User: The target is the lysozyme inhibitor LprI-like N-terminal domain-containing protein from Cupriavidus.

Target sequence: MIVKHAAALAVLAGACQFANAADCMEQAVTTVQMQSCAQETFDAANAEYAQEYRKLTKVLNARERQQLNASQKSFLEYQRRACELETGRTAGGSIGGVAVQLCQARLTQWRTGELKRLTDCQEGDVSCRRP

Starting minibinder: DDDDDEDEEELEEIERKLRAILASLERRLASGASLSEQEADQYYESLMATMAQVYGRDDRSWDRVEEFFDLFFELLAQ

Modelled complex:
Amino acid sequence: MIVKHAAALAVLAGACQFANAADCMEQAVTTVQMQSCAQETFDAANAEYAQEYRKLTKVLNARERQQLNASQKSFLEYQRRACELETGRTAGGSIGGVAVQLCQARLTQWRTGELKRLTDCQEGDVSCRRP
Amino acid sequence: DDDDDEDEEELEEIERKLRAILASLERRLASGASLSEQEADQYYESLMATMAQVYGRDDRSWDRVEEFFDLFFELLAQ
């Protein structure tokens, strides 16, 4: 039964990744479960972000890659400070690290969308300057 | 406080991971063969995850490892 649908299950698992992340945190009842779910959420966001970052470097010239790298440093500093502001009222508790990681994941997902926009420059977009 | 000691130990572990990733990349590039797509994705993913661990702390943690991140990106851009 399950063996015959291995390929279909793989597709569903990939398609349900967003649902799994939402279900994971909603179903977590212990601190350990919440920590694991936050880590999984961040890991998935980071994996997509890293892939999009590398994809963008392939279409940039050397100077533009240096600009991207500098913007990466600025993004990470922004992310830290923004997540400190967002989670500061819950910091210090056993779930404080969970909130920080979820905040980081959310900002990473937003940043990934911004990199995709730069990679997928459409003809006529005056703000897009791909070589 | 014991929290400070745990933070320093964790940061030292992160720095060791960064140095290991960088050394592995340097050895791999020295072989002369181009990185495969999967290898490149794994290096980027590992570096980005490690950077996020550092940036979840404070400005001083970033100052300690920023040079390694700069060198990593320069190596991957060649």
């Amino acid at each position: 039964m399950i063996v015959k649908h291995a390929a279909a299950l793989a597709v569903l698992a990939g398609a349900c990744q967003f649902a799994n992340a939402a279900d994971c945190m909603e179903q977590a009842v212990t601190t350990v479960q919440m920590q694991s779910c936050a880590q999984e959420t961040f890991d998935a966001a980071n994996a997509e972000y890293a892939q999009e970052y590398r994809k963008l470097t392939k279409v940039l010239n050397a100077r533009e890659r240096q600009q991207l790298n500098a913007s990466q440093k600025s993004f990470l500093e922004y992310q830290r400070r923004a997540c400190e502001l967002e989670t500061g009222r819950t910091a210090g508790g056993s779930i404080g690290g969970v909130a920080v990681q979820l905040c980081q994941a959310r900002l990473t997902q937003w940043r990934t969308g911004e990199l995709k926009r730069l990679t997928d420059c459409q003809e006529g977009d005056v703000s897009c300057r791909r070589p | 406080d014991d929290d400070d000691d745990e933070d320093e130990e964790e940061l030292e572990e992160i720095e060791r991971k960064l140095r290991a990733i960088l050394a592995s990349l340097e050895r791999r590039l020295a072989s002369g063969a181009s990185l495969s797509e999967q290898e490149a994705d794994q290096y980027y993913e590992s570096l980005m995850a490690t950077m996020a661990q550092v940036y979840g702390r404070d400005d001083r943690s970033w100052d300690r490892v920023e040079e390694f991140f700069d060198l990593f990106f320069e190596l991957l851009a060649q």

All structures and outcomes here are computed predictions, untested by experiment.

In the binder, E37 forms salt bridges with target R54 and K58, A40 rests against R54, and Y55 against L76. What happens to predicted binding in the E37Y+A40V+Y55R mutant?

Advisor: It likely drops sharply, and no reliable complex emerges. Losing an acid beside two basic target residues may contribute, but the three substitutions cannot be separated.

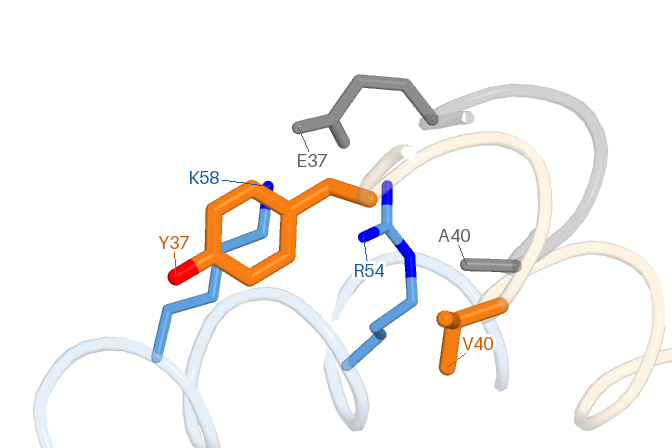
E37Y and A40V overlaid on the earlier pose near target R54 and K58, with old side chains gray, new ones orange and target residues blue. The close-ups each come from a single predicted structure, whose polar contacts are dashed; some don't hold up in repeat predictions, and the text doesn't count them.

User: Binder E45 contacts target N46 and A47, while A49 grazes N46. Does E45A+A49K strengthen the predicted hold?

Advisor: Yes, greatly, and this mutant becomes the incumbent. A45 keeps a backbone hydrogen bond to target N46, while K49 lies against F42 and pairs with D43. Removing an acid and adding a base probably suits this patch, though neither substitution is tested alone.

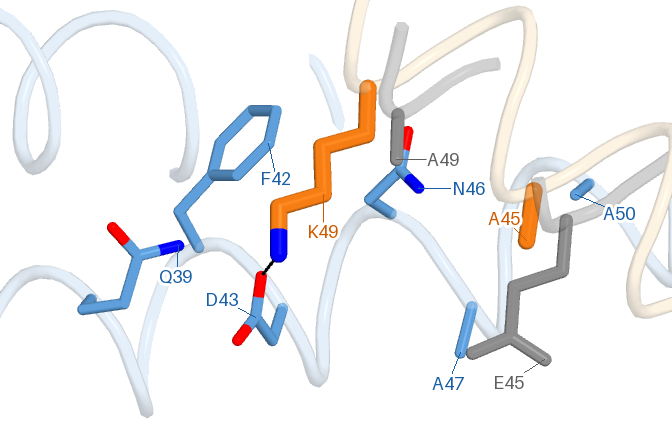
E45A and A49K with target F42, D43, N46 and A47.

User: Binder E37 now pairs with target K58, M48 touches Y49 and Y53, and D70 pairs with K73. After E37D+M48L+D70N, does the modelled binder attach better?

Advisor: Yes, it is predicted to attach better, and all three carry forward. D37 bridges both target R54 and K58, L48 adds contact with A50 and Q72, and N70 has no stable partner. A better-placed acid and a snugger hydrophobic fit may outweigh the lost salt bridge.

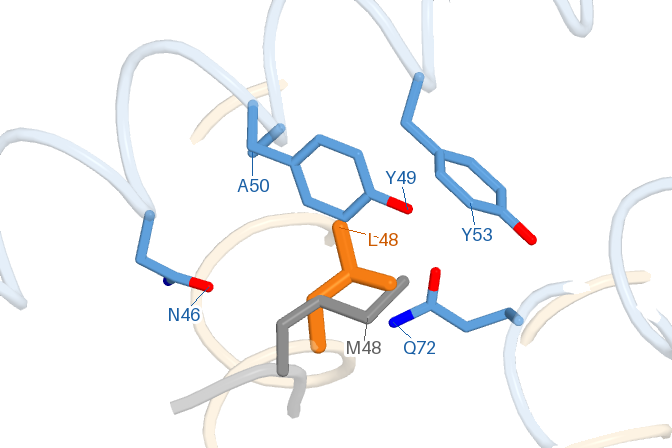
M48L among target Y49, A50, Y53 and Q72.

User: Y44, on binder helix 2, lies across target A50, Y53 and R54. With Y44W, should we expect improvement?

Advisor: No, expect a decline. Tryptophan reaches target T57 but leaves A50, and binder D41 loses its packing against R54. The larger ring may disturb the fit between the helices.

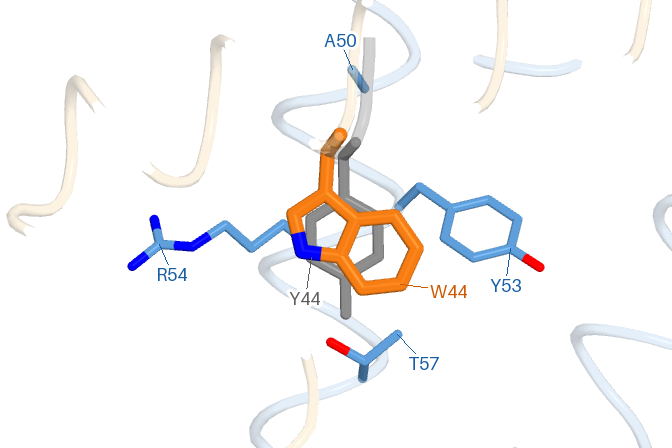
Y44W beside target A50, Y53, R54 and T57.

User: Binder D37 pairs with target R54 and K58, L48 nestles by Y49 and Y53, and K49 pairs with D43. Is D37E+L48H+K49E predicted to bind more tightly, and so worth synthesizing?

Advisor: No, it is predicted to bind far worse, with no dependable pose. E49 would face the like-charged target D43, and H48 brings polarity into a hydrophobic contact. Either could be responsible.

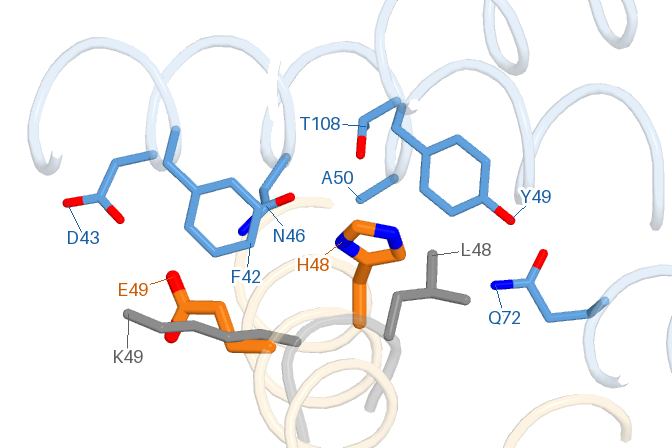
L48H and K49E near target F42, D43, Y49 and Q72.

User: Binder K49 pairs with target D43, and loop residue Y55 touches K73 and L76, with a backbone hydrogen bond to R80. Is K49H+Y55D expected to increase affinity?

Advisor: No, a large decrease is expected, and the binder's placement becomes uncertain. Histidine is mostly uncharged, and aspartate may sit poorly near target L76 and E77, but their effects are entangled.

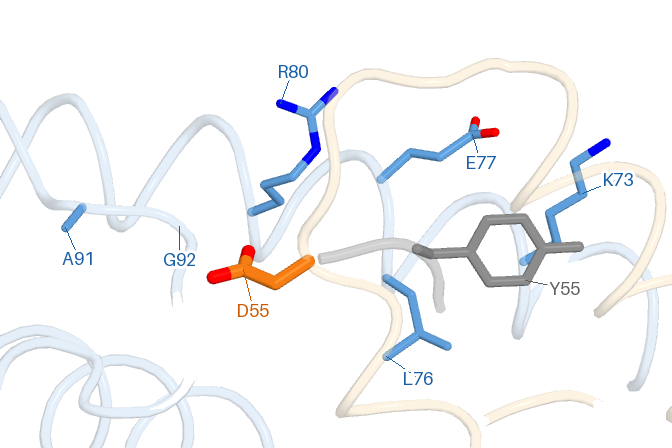
Y55D overlaid on the earlier pose near target K73, L76, E77 and R80.

User: Binder A40 touches target R54, and E66 on helix 3 forms a salt bridge with K73. What happens to predicted binding with A40I+E66A?

Advisor: It likely falls steeply, leaving no trustworthy complex. Alanine cannot keep the salt bridge, and branched isoleucine may crowd target R54. Neither is isolated.

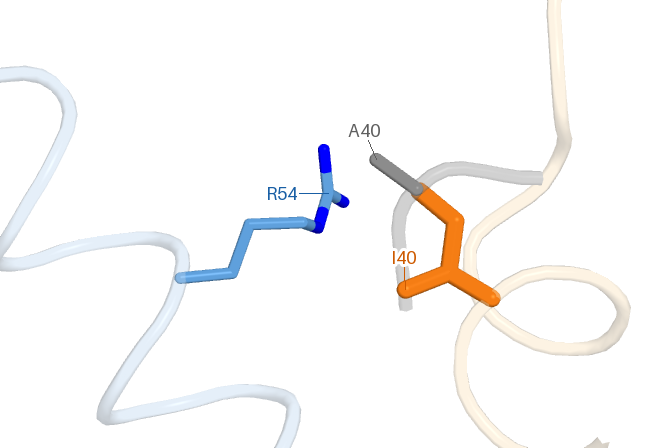
A40I beside target R54.

User: Binder A45 hydrogen-bonds through its backbone to target N46, K49 pairs with D43, and A77 touches R65. Does A45K+K49H+A77D strengthen the predicted hold?

Advisor: No, predicted binding weakens and the binder shifts. D77 gains a salt bridge to target R65, but K45 only brushes A50 and H49 has no lasting contact. The new pairing apparently cannot offset the losses along binder helix 2.

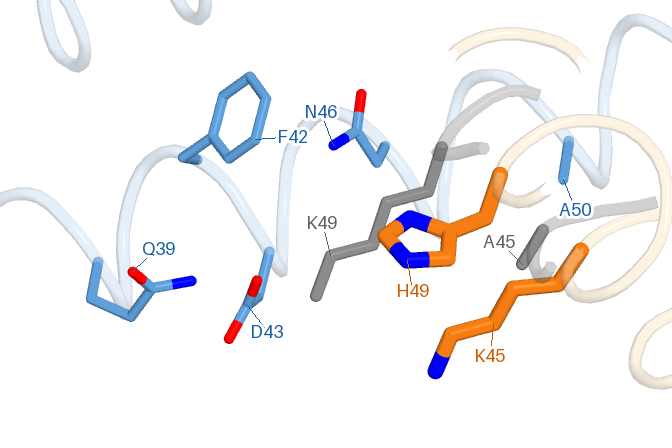
A45K and K49H near target F42, D43, N46 and A50.

User: F69, on binder helix 3, has no consistent target contact in the incumbent. After F69L, does the modelled binder attach better?

Advisor: No, it is predicted to attach much less well. Leucine touches target N69 and Q72, while binder M51 loses Q72 and Y55 loses K73. The contacts do not clearly explain so large a drop; the ring may support the binder's own packing.

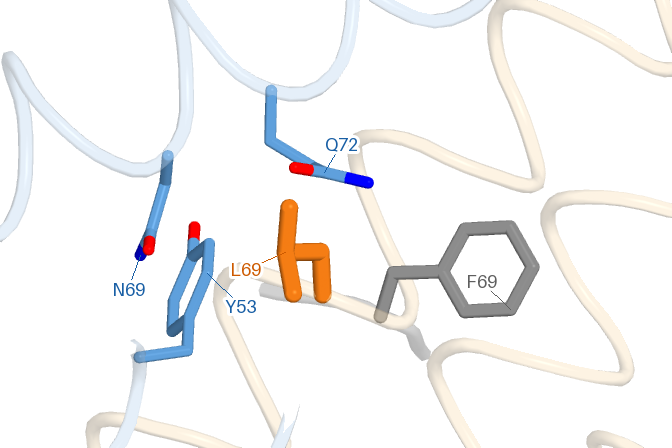
F69L near target Y53, N69 and Q72.

User: Binder Y55 leans on target K73 and L76, and its backbone bonds to R80. With Y55S, should we expect improvement?

Advisor: No, expect no meaningful change, so the incumbent stays. Serine retains the contact with target L76 and the backbone bond to R80, suggesting the ring is dispensable in this design.

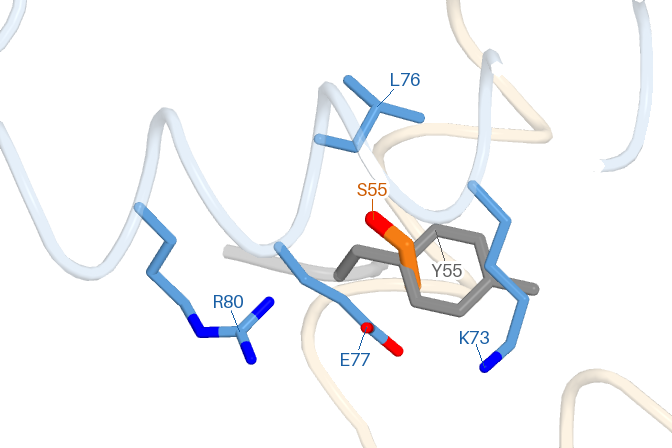
Y55S with target K73, L76, E77 and R80.

User: Binder A40 sits against target R54. Is A40R worth synthesizing, judging by its predicted affinity?

Advisor: Probably not, as predicted binding looks unchanged. Arginine still touches target R54, and its flexible side chain can presumably turn the charge toward solvent.

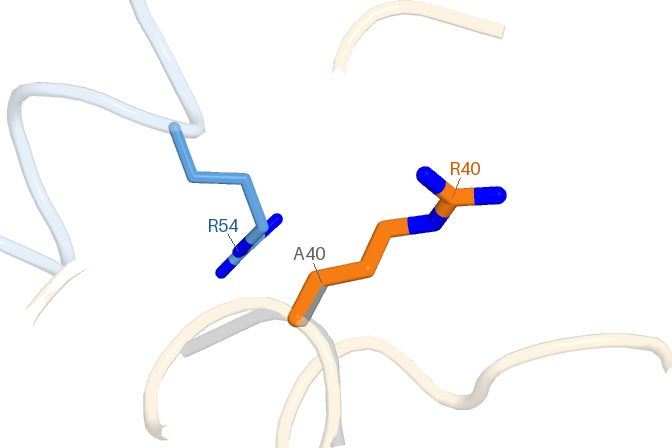
A40R beside target R54.

User: Binder Y44 covers target A50, Y53 and R54, loop residue G56 skims R80, and E66 pairs with K73. Is Y44L+G56E+E66W expected to increase affinity?

Advisor: No, a decrease is expected. L44 keeps the same neighbors, E56 reaches target I95, and W66 meets N69 and A70 instead of K73. Binder L48 also loses target Y53. The new contacts may not repay the lost ring and salt bridge, though no single cause is established.

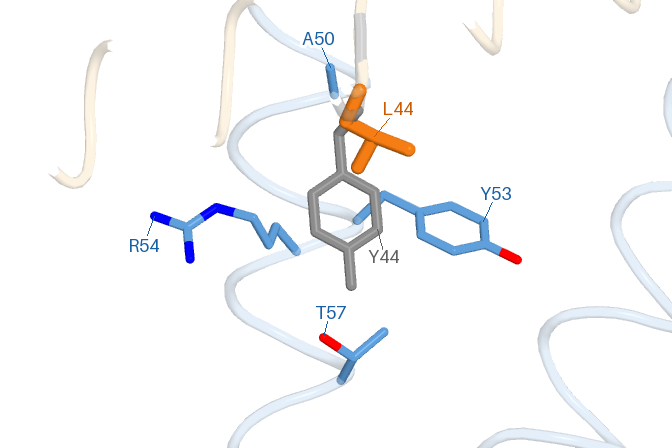
Y44L against target A50, Y53 and R54.

User: Binder L48 fits among target Y49, A50, Y53 and Q72. What happens to predicted binding with L48V?

Advisor: It likely plummets, and no convincing pose remains. Methionine and leucine both fit here, so valine is probably too short to fill the space. Its branching near the backbone also suits a helix less well.

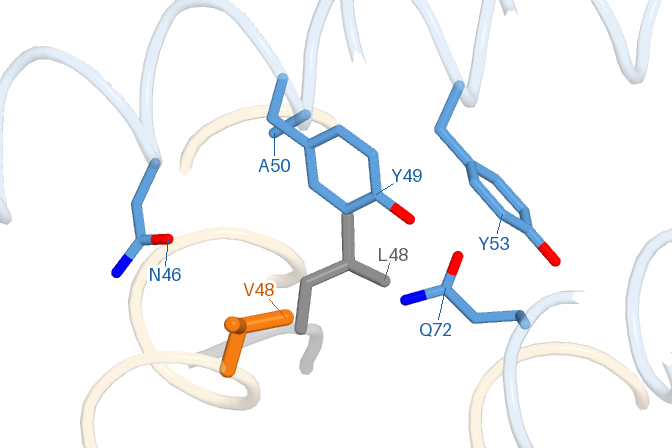
L48V near target Y49, A50, Y53 and Q72.

User: M51, further along binder helix 2, touches target Q72 and L76. Does M51V strengthen the predicted hold?

Advisor: No, predicted binding gets much weaker, without a reliable arrangement of the two chains. Valine is hydrophobic too, but probably lacks the reach and flexibility that methionine uses to meet the target.

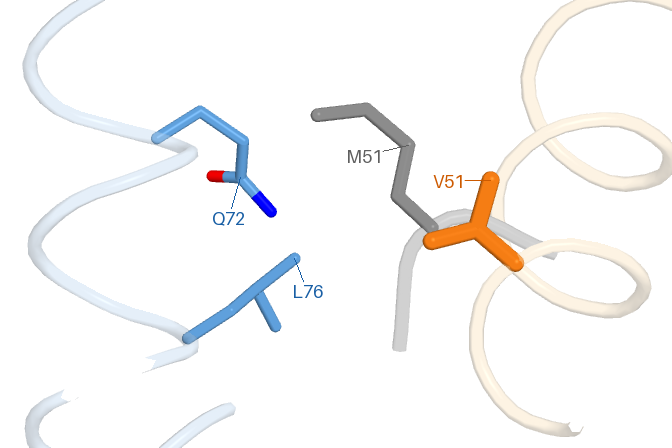
M51V overlaid on the earlier pose near target Q72 and L76.

User: F73, late in binder helix 3, contacts target Y53 and N69. After F73P, does the modelled binder attach better?

Advisor: Yes, it is predicted to attach better and becomes the incumbent. Proline meets target T57 and R65. Binder Y44 gains a hydrogen bond to T57, and Y55 trades its bond to R80 for one to E77. Proline usually disrupts helices, but near the chain's end a bend or smaller side chain may let the binder settle better.

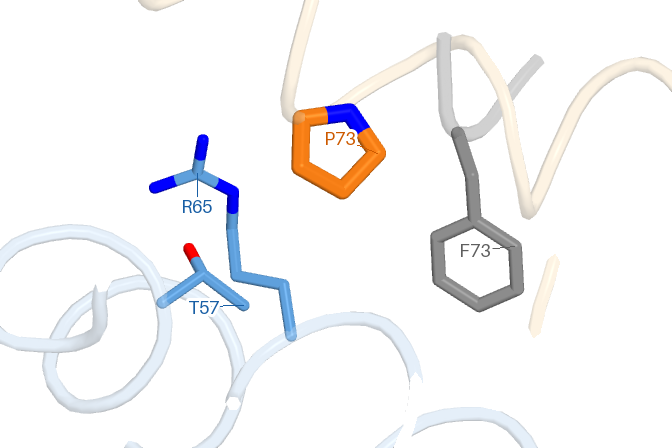
F73P near target T57 and R65, with the old binder overlaid on the new pose.

User: Binder Y55 now touches target K73, L76 and E77, hydrogen-bonding to the last, while F69 contacts Y53, N69 and Q72. With Y55R+F69L, should we expect improvement?

Advisor: No, expect a decline. R55 only grazes target R80, and L69 keeps N69 and Q72 and adds a backbone bond to N69, but loses Y53. Giving up both rings probably thins the packing.

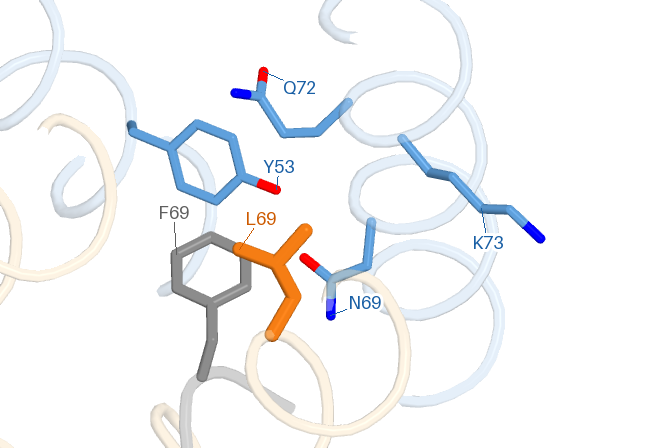
F69L near target Y53, N69 and Q72.

User: Starting again from Y55 against target K73, L76 and E77, does the predicted binding of Y55R alone make it worth synthesizing?

Advisor: No, it is expected to bind far worse. Arginine leaves those residues for target R80, touching it and making a backbone hydrogen bond. Since serine was tolerated earlier, a long positive side chain beside R80 may be the problem, or the ring may matter more after F73P. The contacts do not explain why adding F69L softens the decline.

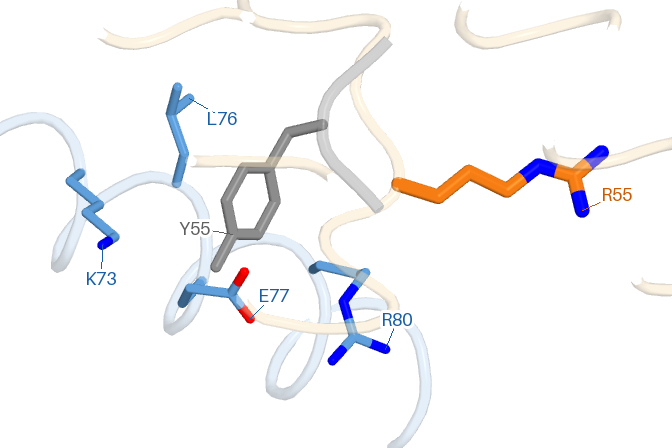
Y55R with target K73, L76, E77 and R80.

User: Binder S34 has no regular target partner, A52 brushes target F42, L76 and Q104, and Y55 bonds to E77. Is S34K+A52S+Y55R expected to increase affinity?

Advisor: No, a large decrease is expected. K34 finds no steady partner, S52 makes only glancing contacts, and R55 just skims target R80. Y55R alone could account for the drop, and the other substitutions do not rescue it.

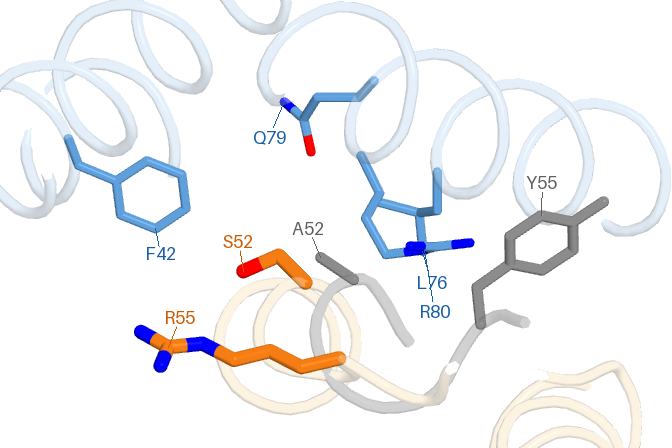
Y55R and A52S near target F42, L76, Q79 and R80, with the old binder overlaid on the new pose.

User: Which design is best overall, and what does this target want?

Advisor: The best carries E37D+E45A+M48L+A49K+D70N+F73P. It is predicted to bind far better than the start, with a confidently modelled interface.

Final sequence: DDDDDEDEEELEEIERKLRAILASLERRLASGASLSDQEADQYYASLLKTMAQVYGRDDRSWDRVEEFFNLFPELLAQ

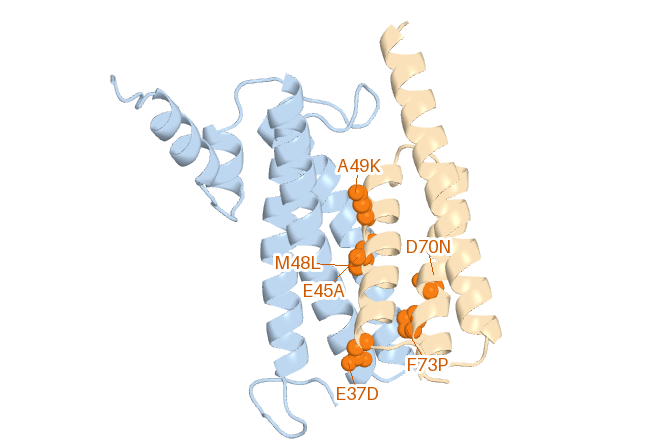
The final complex, with the target pale blue, the binder pale orange and side chains that differ from the start as orange spheres.

The predictions favor a hydrophobic center on binder helix 2: tyrosine at 44 against target Y53 and R54, leucine at 48 by Y49 and Y53, and methionine at 51 reaching L76. Phenylalanine at 69 and proline at 73 complete the fit from helix 3. Tyrosine at 55 lies against target L76 and bonds to E77, although serine is tolerated in an earlier design.

Around that center, they favor complementary charges: binder acids at 37 and 41 for target R54, with 37 also reaching K58, at 66 for K73 and at 74 for R65. Lysine at 49 faces target D43, with a small alanine at 45. Support for these comes from contacts and combined substitutions, so individual contributions remain uncertain.

They argue against valine at binder positions 48 or 51, tryptophan at 44, leucine at 69 and arginine at 55. Every mutant that gives up K49 or E66 is also predicted to bind worse, though always alongside other substitutions.